How does one binder grip a charged, flexible-looking loop and the small nonpolar side chains of a neighboring strand at the same time? Charges need partners once water is stripped away, while nonpolar surfaces need a close fit. This is the problem posed by our target, the UPF0235 protein EPN97_10845 from Alphaproteobacteria.

Target sequence: MPFKIHKQGVTVNVRLTPGARHDGIAGVVDAGDGKKALKISVRSPPEDGKANKELLALLAQEWGLPKSAFSLLSGDTNRQKVVLVAGDGQALFAQLAAWSASLD

Starting binder, a nanobody: QVKLEESGGGLVQAGGSLRLSCAASGSNLRRYIIGWFRQAPGKEREFVADISFRGGTTYYADSVKGRFTIYRDNYKNTVYLQMNSLKPEDTAVYYCNALDMLSEEQYWGQGTQVTVSS

All structures and effects here are computed, with each outcome drawn from comparing predicted interfaces, and none is measured. Numbering runs sequentially along each chain, without an antibody scheme. Every swap is made in the binder's parent sequence, the best design so far.

Is Y to E at position 59 likely to strengthen binding? Prediction: no, it probably weakens it greatly. In CDR2, Y59 lies against target H22, D23 and R43 and hydrogen-bonds to D23. The variant has no reliable docked structure. Glutamate removes the ring and would bring a negative charge near D23, either of which could explain the loss.

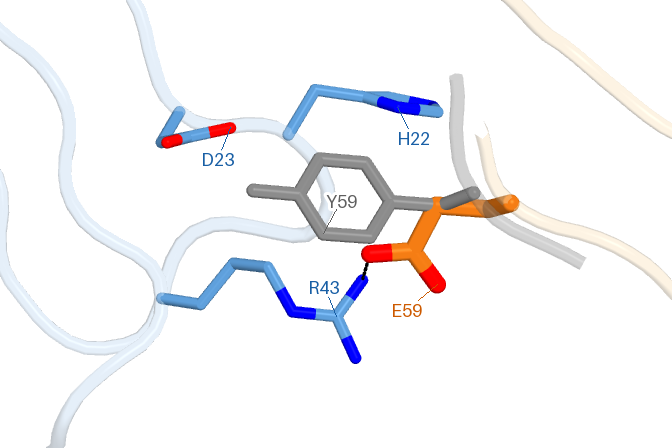
Y to E at position 59 beside target H22, D23 and R43, with the old side chain gray, the new one orange and target residues blue. Here and below, any dashes link polar atoms that lie close in one sampled model; the description keeps to bonds found in a majority of the models.

Is the variant with M to H at position 101 worse at binding than the parent sequence? Prediction: yes, much worse. M101, in CDR3, covers target G24 and A26, and with histidine the binder cannot be placed with confidence. A rigid, polar ring may suit this patch less than a flexible, nonpolar chain.

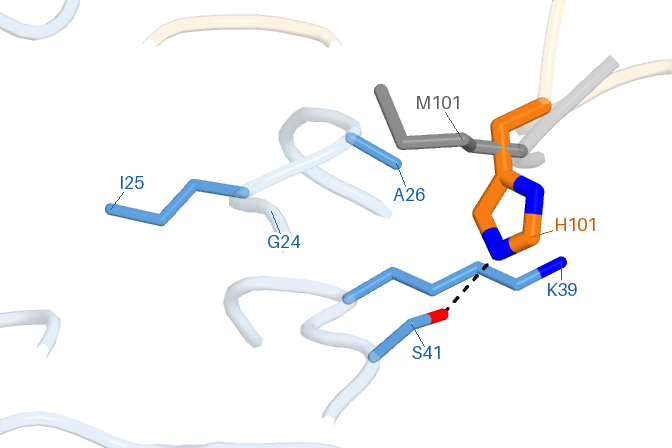
M to H at position 101, with target G24, I25 and A26.

Should R to Q at position 31, Y to L at 59 and M to R at 101 together count as a gain of binding? Prediction: no, the variant loses binding, and its placement is uncertain. R31, in CDR1, only grazes target A26. Losing the ring at 59 or adding charge at 101 seems a likelier cause, but the effects cannot be separated.

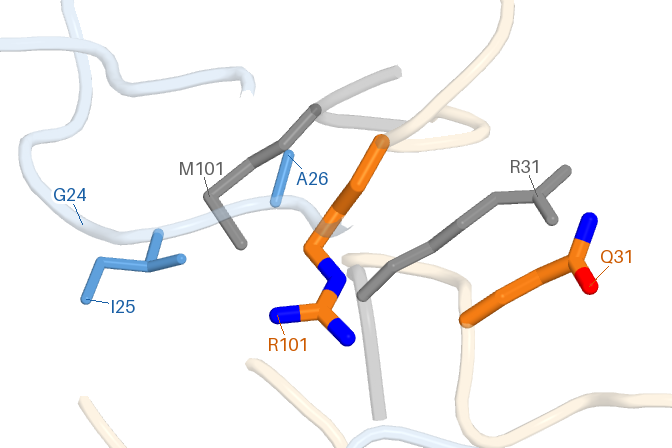
M to R at position 101 and R to Q at 31, with target G24, I25 and A26.

Are D to N at position 50, R to T at 54 and E to L at 104 likely to strengthen binding? Prediction: no, they probably weaken it sharply. The original residues form salt bridges with target R21, E62 and K39, respectively. All three binder charges vanish and no dependable complex emerges, suggesting that the pairs matter collectively.

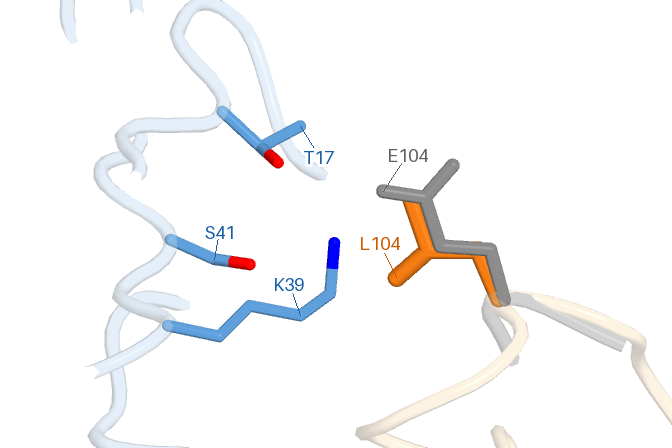
E to L at position 104, laid onto the parent's pose, with target T17, K39 and S41.

Does I to E at position 33 make a worse binder than the parent sequence? Prediction: yes, by a wide margin. I33, in CDR1, rests against target H22, whereas the variant finds no convincing orientation. Burying a carboxylate in this nonpolar contact is probably costly.

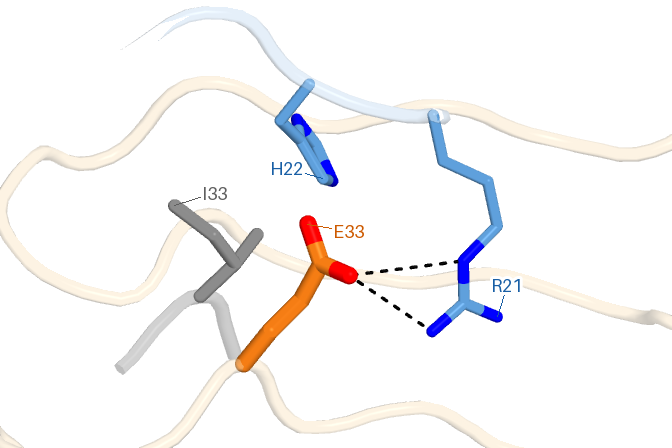
I to E at position 33, with target R21 and H22.

Should I to V at position 33 be considered a gain-of-binding variant? Prediction: yes, it gains binding. Valine still rests against target H22, so the contacts do not explain the improvement, though a slightly smaller nonpolar group may fit more comfortably. V33 enters the parent sequence.

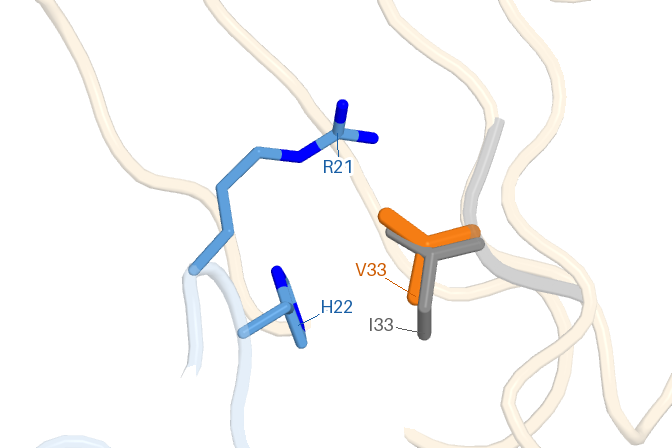
I to V at position 33, with target R21 and H22.

Are S to M at position 52, Y to P at 59 and L to R at 102 likely to strengthen binding? Prediction: no, they probably weaken it severely. M52 meets target H22, which serine only brushed, but P59 gives up target D23. In CDR3, L102 covered target A26, G27, V29 and K39, whereas R102 only hydrogen-bonds to the A26 backbone. These losses plausibly outweigh the new contacts.

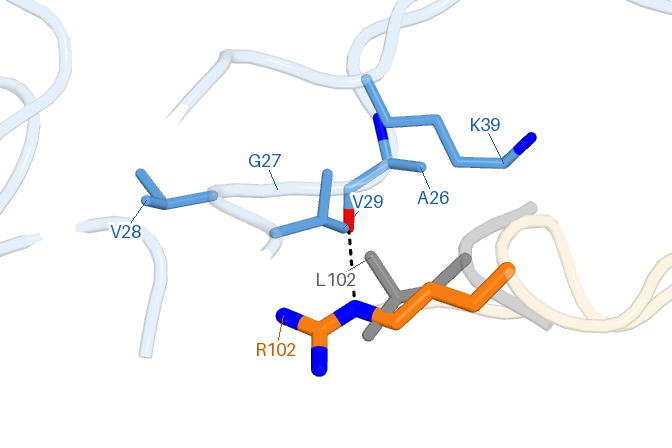
L to R at position 102, with target A26, G27, V29 and K39.

Is the variant with T to S at position 57 worse at binding than the parent sequence? Prediction: yes, far worse. T57, in CDR2, touches target H22 and makes a backbone hydrogen bond to it, while serine bonds to target D23 instead. The binder shifts, breaking its salt bridges from D50 to target R21 and from R54 to target E62. In this setting, threonine's methyl group may help hold the orientation.

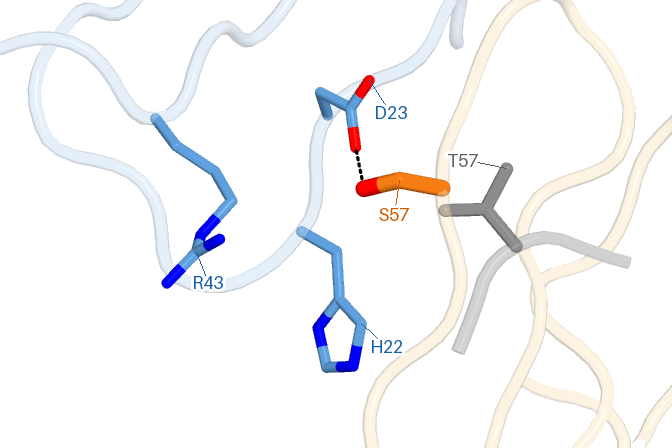
T to S at position 57, with target H22, D23 and R43.

Should L to M at position 102 count as a gain of binding? Prediction: no, it loses a great deal. Methionine still covers target A26, G27 and V29, but trades packing against K39 for a backbone hydrogen bond. Binder R54 leaves target E62 for the backbone of I25 and A26, and binder T57 loses its packing with target H22. The cost may lie in these distant changes.

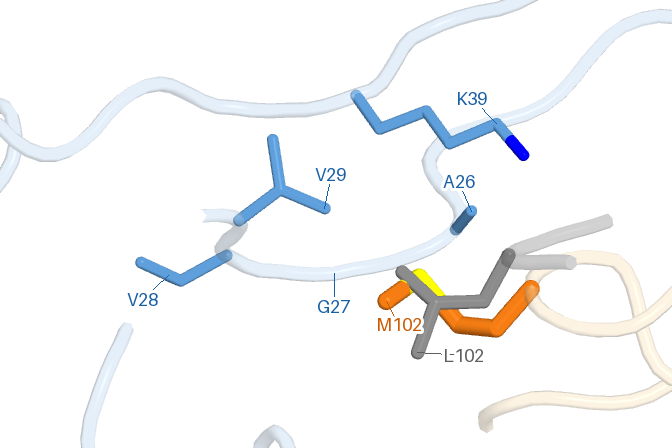
L to M at position 102, with target A26, G27, V29 and K39.

Are S to L at position 52, T to S at 57 and L to M at 102 likely to strengthen binding together? Prediction: yes, likely, although two of them fare badly alone. L52 presses against target H22, S57 keeps the backbone hydrogen bond to it, and M102 covers everything leucine did. Perhaps L52 supplies the support around H22 that makes the others tolerable, but it is never tried alone. All three swaps join the parent sequence.

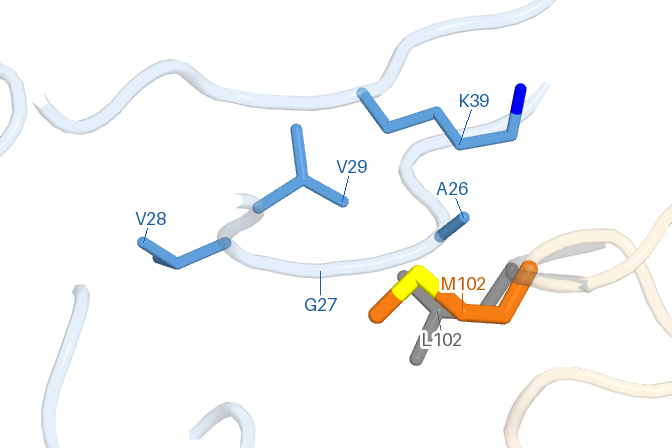
L to M at position 102, from the three-swap variant, with target A26, G27, V29 and K39.

Does combining L to S at position 52 with M to L at 101 make a worse binder? Prediction: yes, much worse. L101 still covers target G24 and A26, but S52 leaves target H22. Binder S57 and Y59 also lose contacts with H22, and binder N97 loses its hydrogen bond to target R21. This fits a supporting role for L52, though the swap at 101 may contribute.

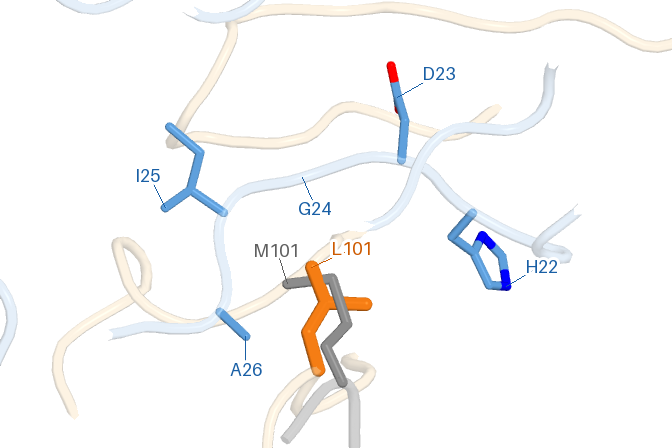
M to L at position 101, with target G24, I25 and A26.

Should V to L at position 33, Y to F at 59 and Q to Y at 106 be considered a gain of binding? Prediction: no, the loss is large. L33 reaches target R21 as well as H22, while binder L99 loses R21. Lacking the hydroxyl that bonded to target D23, F59 retains only R43. Position 106, in CDR3, hardly reaches R21 either way. Crowding at 33 and the missing hydroxyl are both plausible causes.

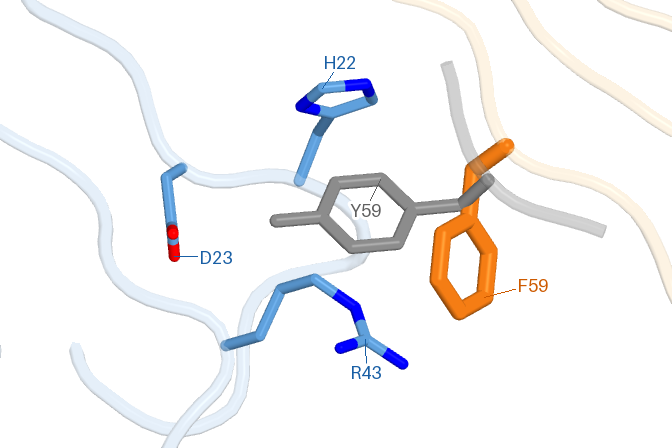
Y to F at position 59, with target H22, D23 and R43.

Are S to A at position 57 and Y to Q at 59 likely to strengthen binding? Prediction: no, they probably weaken it. A57 preserves the backbone hydrogen bond to target H22. Q59 bonds to target R43 and the R21 backbone but abandons D23, and binder E104 loses a hydrogen bond to target T17. The new bonds apparently do not make up for what is lost.

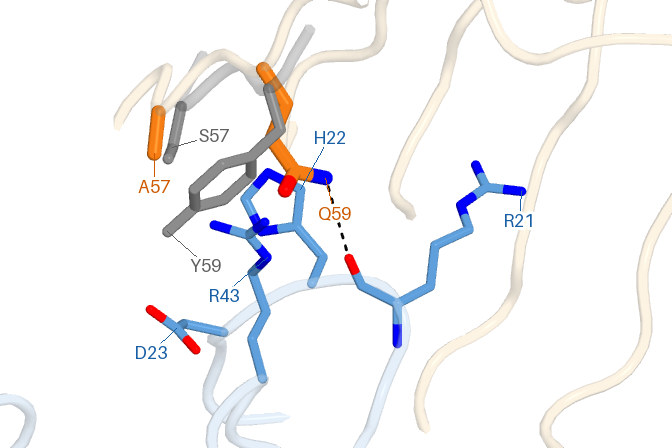
Y to Q at position 59 and S to A at 57, with target R21, H22, D23 and R43.

Is the variant with R to Q at position 31, D to E at 50 and N to L at 97 worse at binding than the parent sequence? Prediction: yes, far worse, with no trustworthy arrangement of the complex. D50 and N97 both hold target R21. Glutamate keeps the charge but lengthens the reach, and leucine's side chain cannot hydrogen-bond, so disrupting the grip on R21 is a reasonable explanation.

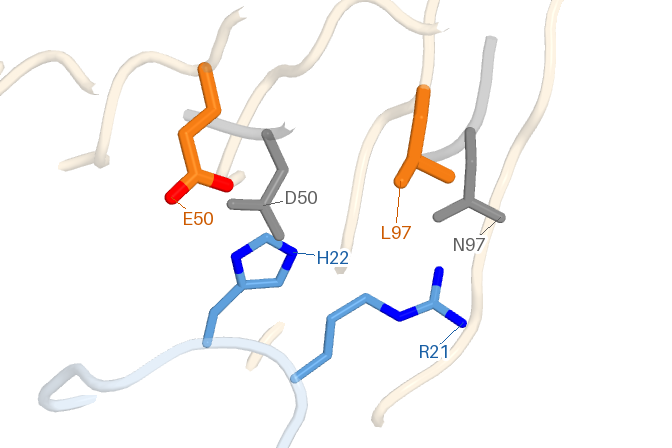
D to E at position 50 and N to L at 97, with target R21 and H22.

Should G to T at position 55 with T to N at 58 count as a gain of binding? Prediction: yes, it gains binding. Position 55 has no stable target contact and position 58 only skims target H22, before and after, while binder M102 loses target K39. The contacts leave the gain unexplained, though the shape of CDR2 might be involved. Both swaps enter the parent sequence.

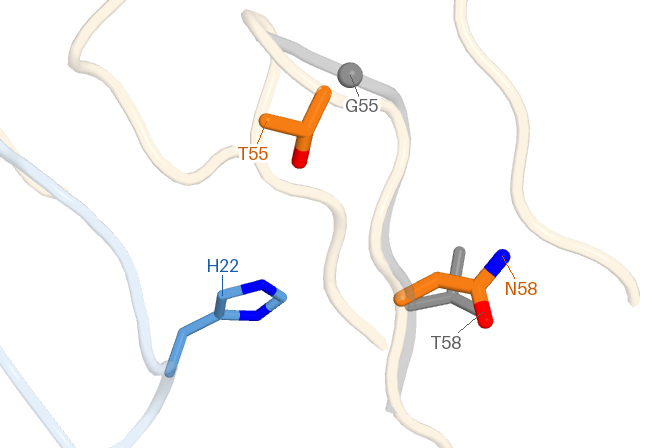
T to N at position 58 and G to T at 55, with target H22.

Are R to T at position 54 and N to T at 58 likely to strengthen binding? Prediction: no, they probably weaken it greatly. R54 pairs with target E62 and leans on target L103, and threonine reaches neither. Position 58 stays marginal, but binder D50, L52 and S57 each lose an interaction with target H22. R54 may anchor CDR2, although the reversal at 58 could share the blame.

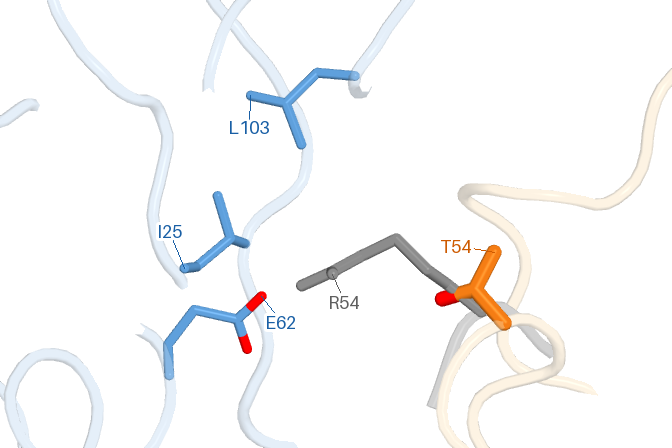
R to T at position 54, with target I25, E62 and L103.

The best design overall carries V33, L52, T55, S57, N58 and M102. It has a confidently modelled interface and is predicted to bind far better than the start.

Final sequence: QVKLEESGGGLVQAGGSLRLSCAASGSNLRRYVIGWFRQAPGKEREFVADILFRTGSNYYADSVKGRFTIYRDNYKNTVYLQMNSLKPEDTAVYYCNALDMMSEEQYWGQGTQVTVSS

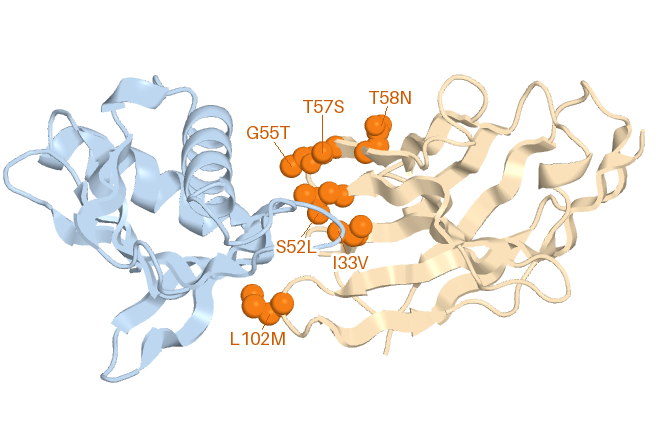
The final complex, with the target pale blue, the binder pale orange and side chains that differ from the start as orange spheres.

So what does this target want? The predictions favor a close grip on its loop. Target R21 takes a short acid at binder position 50, a hydrogen-bonding amide at 97, and packing from F37, F47 and L99. Target H22 takes compact valine at 33, leucine at 52 and hydrogen bonds from D50 and S57, while tyrosine at 59 spans target H22, D23 and R43. Along the target's strand, the predictions favor methionines at 101 and 102 over G24, A26, G27 and V29. Binder R54 and E104 supply opposite charges for target E62 and K39, and T55 and N58 help as a pair for unclear reasons.

The same predictions argue against acids at 33 or 59, polar or charged groups over the strand, and stripping away the salt bridges. They also warn against judging swaps in isolation, since S57 and M102 are favored only together and alongside L52.